User: The target is the bacterial protein Bll3034: MKSRRIHLMGASGSGVTTLGRALAGRLALPHHDSDDYFWLPTAPPYQTTRPGAERLRLMREMFLPRLDWVLSGSVTGWGEELAPLFDLVVFVTAPRSGAIAGLM
The starting design is a 73-residue minibinder: MSNFKPLKVNIDGEIKAVLVLKKDKNKPAASELDEELFEKLVKEIDEAFENPEAYEKPKPLTKEEFVEYILKL

Modelled complex:
Amino acid sequence: MKSRRIHLMGASGSGVTTLGRALAGRLALPHHDSDDYFWLPTAPPYQTTRPGAERLRLMREMFLPRLDWVLSGSVTGWGEELAPLFDLVVFVTAPRSGAIAGLM
Amino acid sequence: MSNFKPLKVNIDGEIKAVLVLKKDKNKPAASELDEELFEKLVKEIDEAFENPEAYEKPKPLTKEEFVEYILKL
């Protein structure tokens, strides 16, 4: 029995959600966005965070037990216990042009 | 010359297969994967699941060491 649990991560604004959706479509896997679990679904959106335990509970109810899925977006600070589930991590880097040589 | 670096790491006691995708530094931060690079990504992912032996031996790293390693690529 094989699983394909893929986690896409990268810097904010790196396009991982768009890439994750496209990749999930190509591989015929369900796509999930960590922001859908991080935020309560208010109008307007992205105003109120979901408590961390509720994020994990909802993820477990919606997709974590499945063998195949793509999760896009960071879970840093609240989802570290998910790490054993990821079969493959795609890390998207965007080296900063010109301005950031010293940050390293 | 590849935009991808497949590797196996031991991060905090968990062995992971990792693909590092390096974006063109001259492009905006939005979705910047052209069709050719996207097709290569799909192929690399399929190979990672079909041929796990293609990865290097697991490298034991802390989270901080992993980030530093990725930035050197």
Where do they meet?

Reply: The binder's second strand pairs, backbone to backbone, with target Val89, Phe91 and Thr93. Its first helix covers target Leu19, Leu23, Arg26 and Leu88, and its second helix rests against target Phe91. All structures and outcomes here come from computational prediction, not from experiment. Each round is compared with the template, the best design so far.

User: What does V18R do to the binder?

Reply: It makes binding less likely, by the model. Binder Val18, on the pairing strand, only grazes target Leu88 and Val89, yet the arginine variant cannot be placed reliably. A long, charged side chain may not suit those nonpolar surroundings.

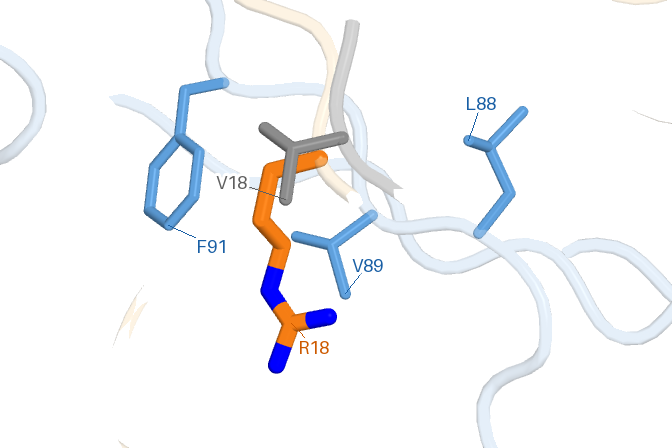
V18R beside target Leu88, Val89 and Phe91, with the old side chain gray, the new one orange and target residues blue. Only one of the repeated predictions is pictured each time, with dashes for its possible hydrogen bonds; the text counts only contacts that most of the models share.

User: And E14L with S31H?

Reply: The calculation disfavors the pair. In the template, strand residue Glu14 lies against target Pro84, and loop residue Ser31 brushes target Thr18. The variant has no dependable pose, and either substitution could be responsible.

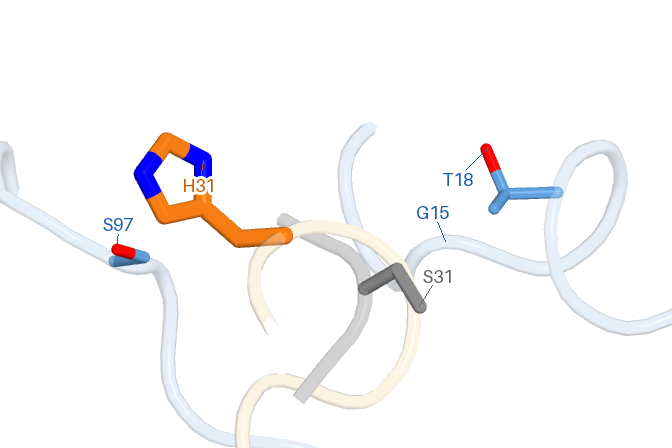
S31H with target Gly15, Thr18 and Ser97.

User: What about L19I and K22H?

Reply: Predicted binding is about the same, so the template stays. Binder Ile19 keeps the backbone hydrogen bonds to target Val89 and Phe91 and adds packing against Leu88. Binder His22 hydrogen-bonds to target Thr93, which the lysine hardly reaches. These extra strand contacts bring no evident net gain.

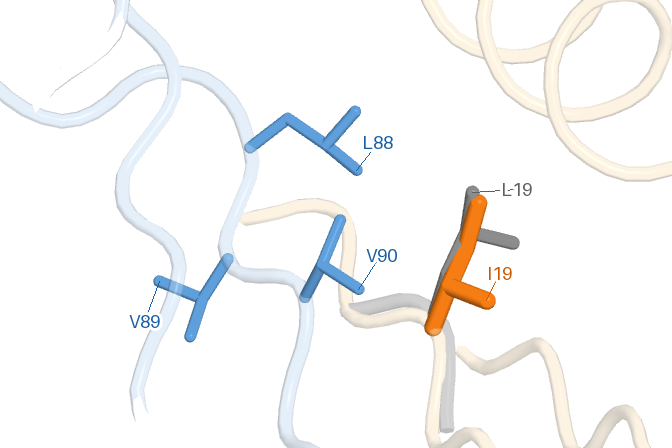
L19I with target Leu88, Val89 and Val90.

User: How do E14Q, A29V, L41V and I45L fare together?

Reply: They are predicted to destabilize the complex, and no reliable pose emerges. In the template's first helix, Leu41 meets target Leu19, and Ile45 meets target Leu23 and Leu88. Reshaping both may spoil that hydrophobic fit, though binder position 14, by target Pro84, and loop position 29, without a regular partner, change too.

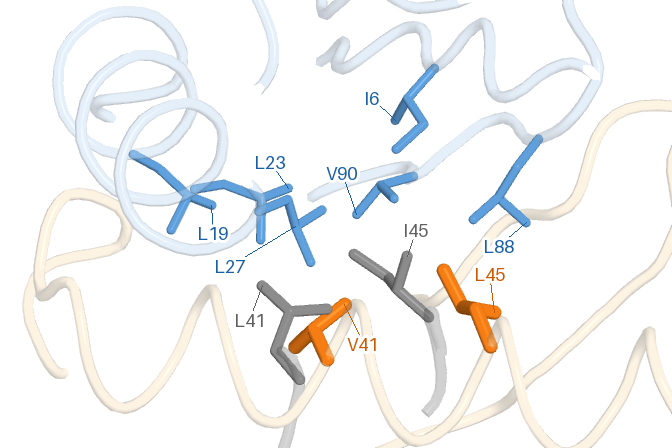
I45L and L41V, overlaid on the template's pose, with target Leu19, Leu23, Leu88 and Val90.

User: And K25R alone?

Reply: The calculation is essentially indifferent, and the lysine stays. Either side chain at this binder loop position leans on target Pro95, as might be expected of two long, positively charged residues.

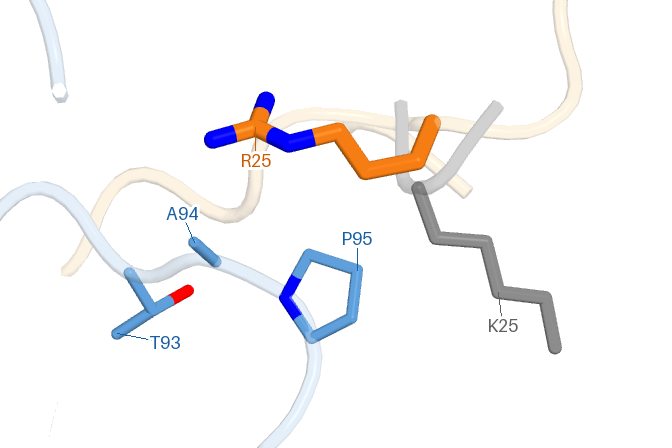
K25R with target Thr93, Ala94 and Pro95.

User: What comes of A17V, L21I, E39Q and F66L?

Reply: The modelled interface deteriorates. In the template, Ala17 and Leu21 pair with the target strand, Glu39 forms a salt bridge with target Arg26, and Phe66 lies against target Phe91. Three parts of the interface change at once and the variant's placement is uncertain, so the cause stays open.

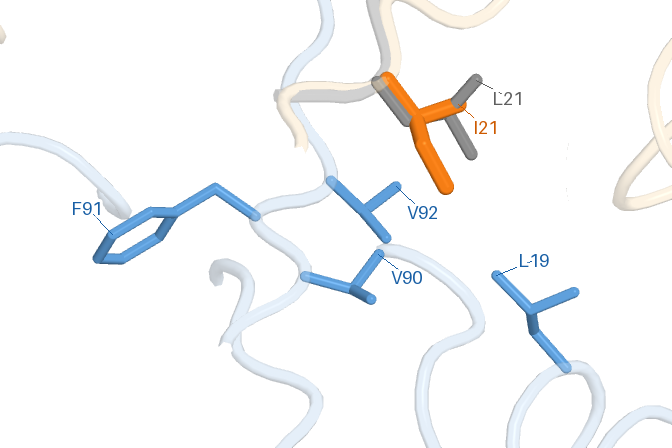
L21I with target Leu19, Val90, Phe91 and Val92.

User: What about K23V with E39N?

Reply: This design is predicted to bind more tightly and becomes the template. Binder Val23 gives up the lysine's hydrogen bond to the backbone of target Ser14, keeps the strand pairing with Thr93 and packs against Ala94. Binder Asn39 replaces the salt bridge to target Arg26 with a hydrogen bond. Elsewhere, binder Lys16, Ala48 and Ile70 gain contacts with target Phe86, Leu88 and Ile100, respectively. Valine's preference for strands may help, but the two effects are not separated.

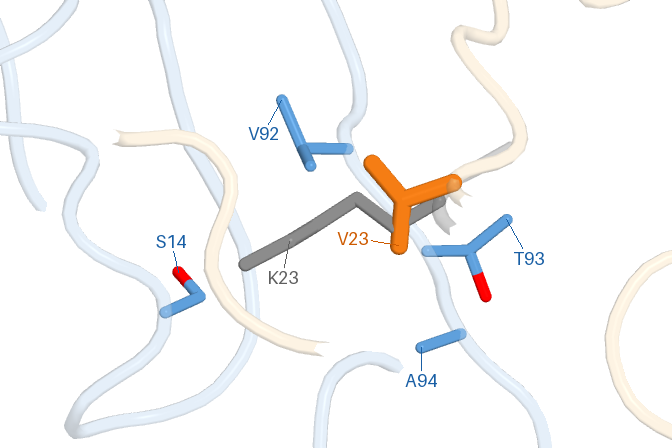
K23V with target Ser14, Val92, Thr93 and Ala94.

User: And V20I, L33I, A48G and V67E?

Reply: The set is disfavored by the calculation. Binder Ile20 gains packing against target Phe91, and Ile33 still meets target Leu19. However, binder Gly48 loses the alanine's contact with target Leu88, and Glu67 loses the valine's contact with target Ile100. Removing nonpolar surface from both helices plausibly outweighs the gain.

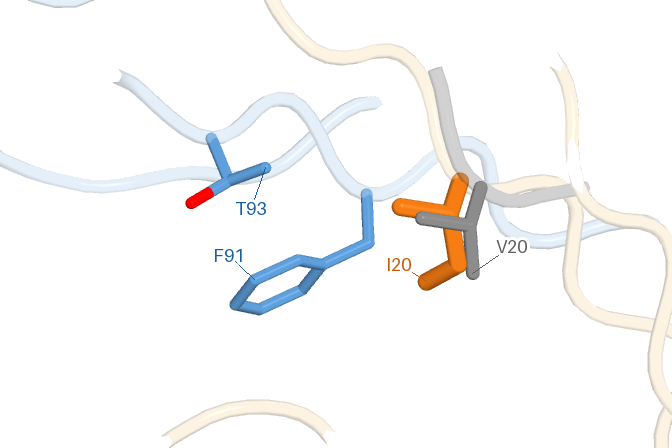
V20I with target Phe91 and Thr93.

User: How does the round with A17I, V23L, K25R and F66K go?

Reply: Binding is predicted to be weaker. Binder Ile17 and Leu23 preserve the strand pairing, and Arg25 only skims the target loop around Pro95. Binder Lys66 loses the phenylalanine's packing against target Phe91 and Leu103, which makes a charge at this hydrophobic patch a likely, though unproven, cause.

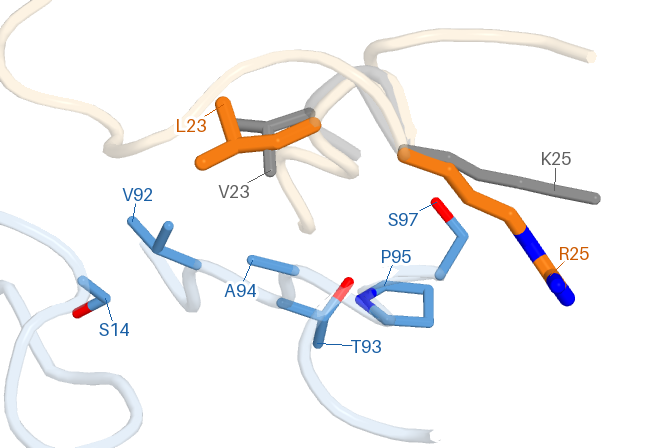
V23L and K25R with target Val92, Thr93, Ala94 and Pro95.

User: What does F38M do by itself?

Reply: It is predicted to destabilize the complex. Methionine in the binder's first helix reaches the same target residues as the ring: Leu19, Ala22, Leu23 and Arg26. Some contacts appear elsewhere, while binder Ile45 and Ala48 lose target Val90 and Leu88, respectively. The rigid ring may seat this template's helix better, but the contacts give no clear answer.

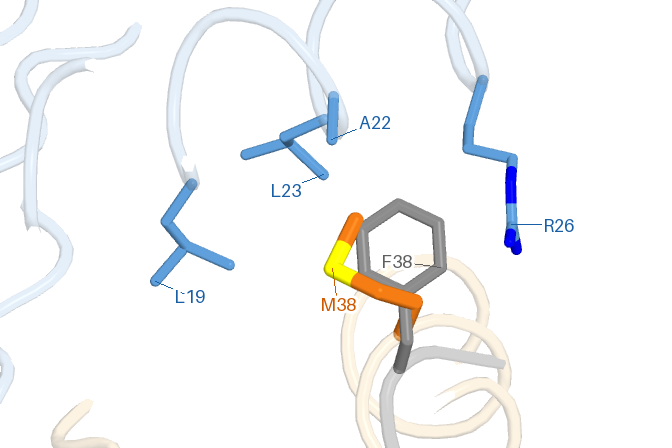
F38M with target Leu19, Ala22, Leu23 and Arg26.

User: And L41S with L71Y?

Reply: This variant is far less likely to bind, by the model, and has no trustworthy pose. Template Leu41 covers target Leu19, and Leu71 covers target Ile100. A small, polar serine probably leaves hydrophobic surface unfilled, although the bulkier tyrosine could also contribute.

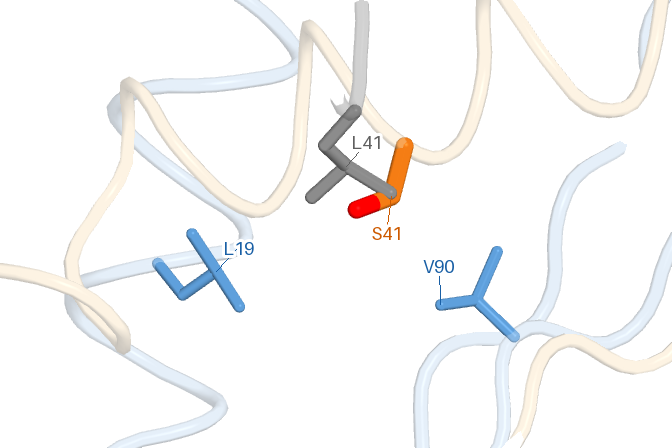
L41S, overlaid on the template's pose, with target Leu19 and Val90.

User: What about I45V?

Reply: The modelled interface improves, and Val45 joins the template. One carbon smaller, it keeps target Leu23 and Leu88 but no longer reaches Val90, while binder Lys22 gains contact with target Pro95. The smaller branched side chain may let the helix settle more comfortably.

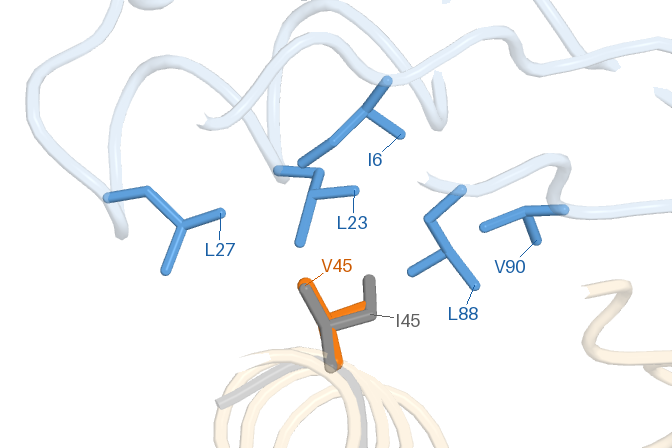
I45V with target Ile6, Leu23, Leu27, Leu88 and Val90.

User: How does L19A fare with F38M?

Reply: The pair is predicted to bind more weakly. Binder Ala19 retains its backbone hydrogen bonds, but Met38 keeps only target Ala22 and Leu23, losing Leu19 and Arg26. Binder Leu41 also shifts from target Leu19 to Leu23. Poorer coverage of target Leu19 may matter, and the alanine's share is unknown.

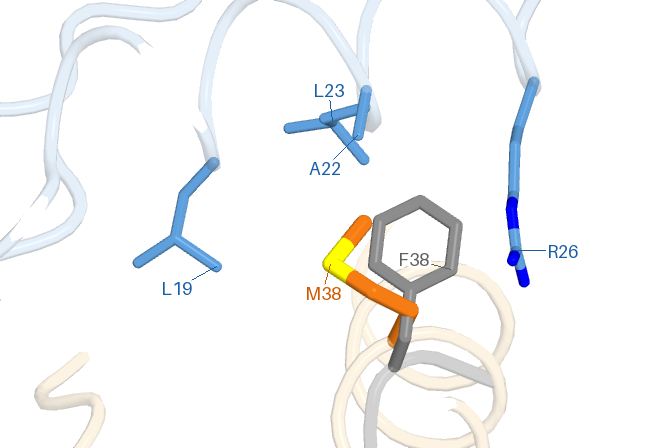
F38M with target Leu19, Ala22, Leu23 and Arg26.

User: And F66Y?

Reply: The calculation disfavors it. In the binder's second helix, Phe66 rests on target Phe91, whereas tyrosine meets target Leu103 instead. The added hydroxyl may be poorly accommodated in this nonpolar patch, displacing the ring from its aromatic partner.

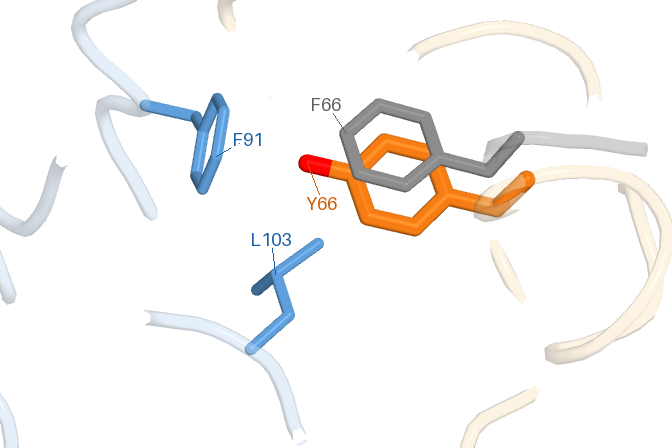
F66Y with target Phe91 and Leu103.

User: What happens with V18M and L19I?

Reply: The modelled interface deteriorates. Binder Met18 packs against target Val89, which valine only grazes, and Ile19 adds target Leu88 with its backbone pairing intact. The contacts do not explain the loss. L19I was also in a neutral round, which points tentatively toward the methionine.

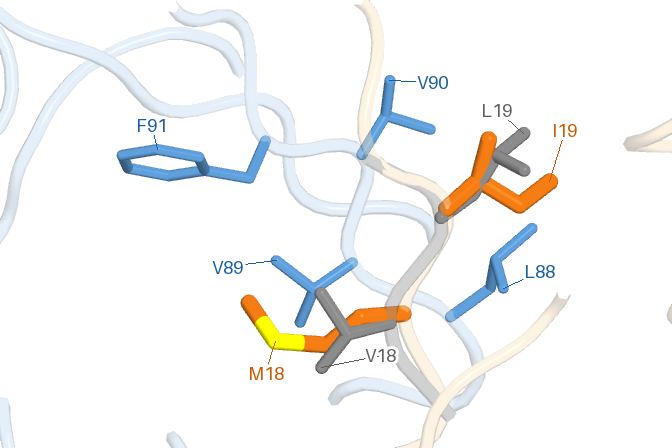
L19I and V18M with target Leu88, Val89, Val90 and Phe91.

User: And V23Q with Y55F?

Reply: By the model, binding becomes less likely. Binder Gln23 hydrogen-bonds to the backbone of target Ser14, as the original lysine does, but loses valine's packing against Ala94. Binder loop residue Phe55 gains firmer contact with target Leu88. Binder position 23 may prefer a nonpolar side chain, though this pair cannot establish that.

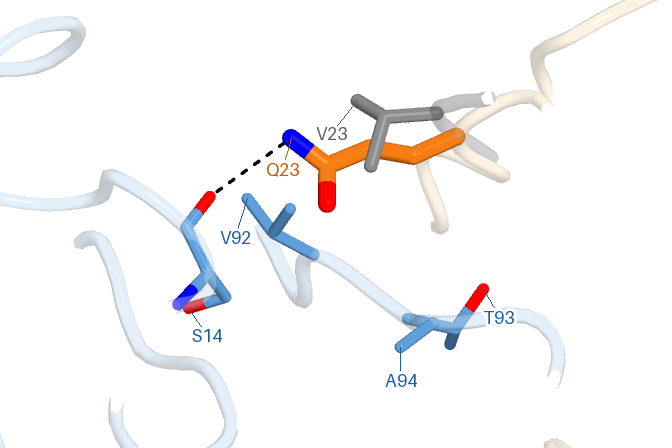
V23Q with target Ser14, Val92, Thr93 and Ala94.

User: What comes of V23L, F38M, L41F and E56P?

Reply: Together they are predicted to stabilize the complex, and all four enter the template. Where binder Leu41 meets only target Leu19, Phe41 spans target Leu8, Leu19, Leu23 and Val90. Binder Met38 retains target Ala22 and Arg26, binder Leu23 keeps target Val92 and Thr93, and loop residue Pro56 has no lasting contact. Binder Lys27 also gains a backbone hydrogen bond with target Gly13.

F38M is disfavored alone, so the new ring at 41 may take over the surface that the ring at 38 vacates. That remains an inference, since L41F is not isolated.

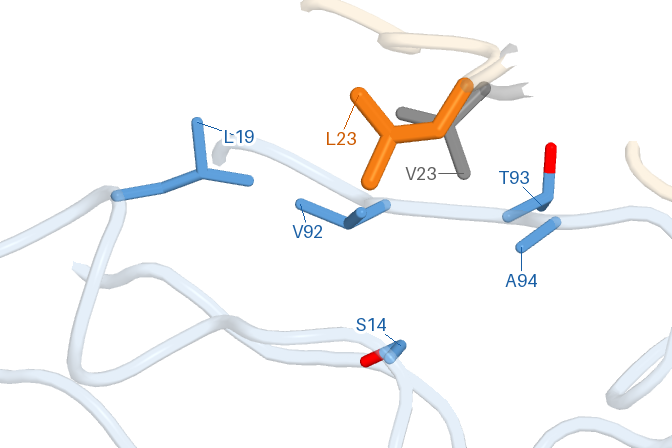
V23L with target Ser14, Leu19, Val92, Thr93 and Ala94.

User: What about V42E and F49Y?

Reply: The calculation strongly disfavors them. Template Val42 lies against target Arg26, and Phe49 sits among target Arg4, Ile6, Asp87 and Leu88. The variant docks differently, with Glu42 just reaching target Thr93 and Tyr49 on target Gly98 and Ala99. Added polarity on this helix face seems incompatible with the earlier fit.

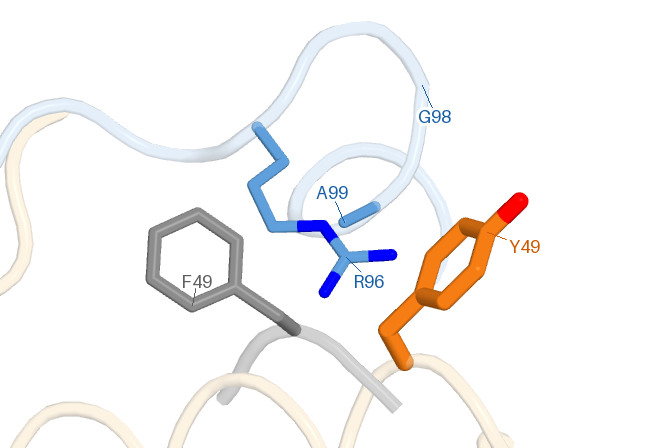
F49Y with target Arg96, Gly98 and Ala99, the template overlaid on the variant's pose.

User: And L21I alone?

Reply: It is predicted to bind much more weakly. Binder Leu21 packs against target Leu19 and pairs with Phe91 and Thr93, whereas Ile21 pairs with target Val89 in a different pose. Moving the side chain's branch next to the backbone may prevent the fit that keeps the strands in register.

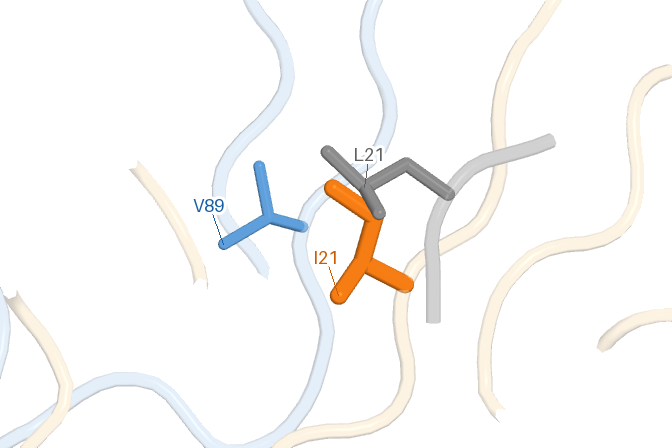
L21I with target Val89, the template overlaid on the variant's pose.

User: Which design comes out best overall?

Reply: The template carrying K23L, F38M, E39N, L41F, I45V and E56P relative to the start: MSNFKPLKVNIDGEIKAVLVLKLDKNKPAASELDEELMNKFVKEVDEAFENPEAYPKPKPLTKEEFVEYILKL

By the model, it is far more likely to bind than the starting design, and its interface is predicted with confidence.

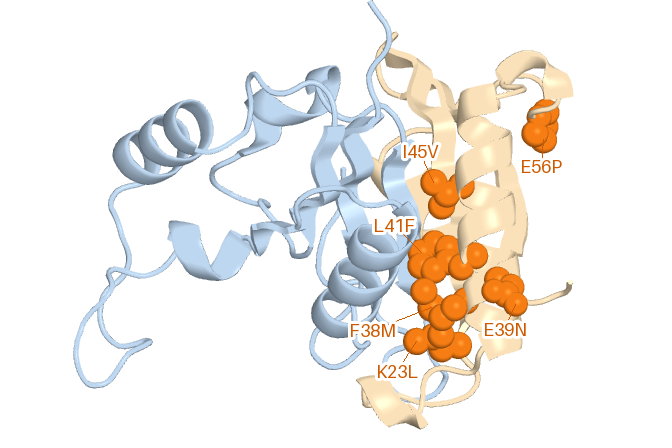
The whole final complex, with the target pale blue, the binder pale orange and side chains that differ from the start as orange spheres.

User: So what does this target want from a binder?

Reply: The predictions favor a strand whose positions 17, 19, 21 and 23 pair with the target backbone from Val89 to Thr93. Side-chain shape still matters there: binder position 21 strongly prefers leucine to isoleucine, and the favored designs keep valine at 18 and carry valine or leucine at 23.

On the first helix, they favor a hydrophobic face over target Leu19, Leu23 and Leu88. That means binder Phe41 in combination with Met38, a compact Val45, and Val42, Ala48 and Phe49 retained. At the edge, the binder's polar Glu35 and Asn39 engage target Arg26. On the second helix, they favor Phe66 against target Phe91, with nonpolar residues at binder positions 67, 70 and 71.

The calculation argues against tyrosine at binder position 66 and methionine at 38 on its own. Less certainly, because the substitutions come in groups, it also argues against charges at 18, 42, 66 or 67, serine at 41, glycine at 48 and tyrosine at 49.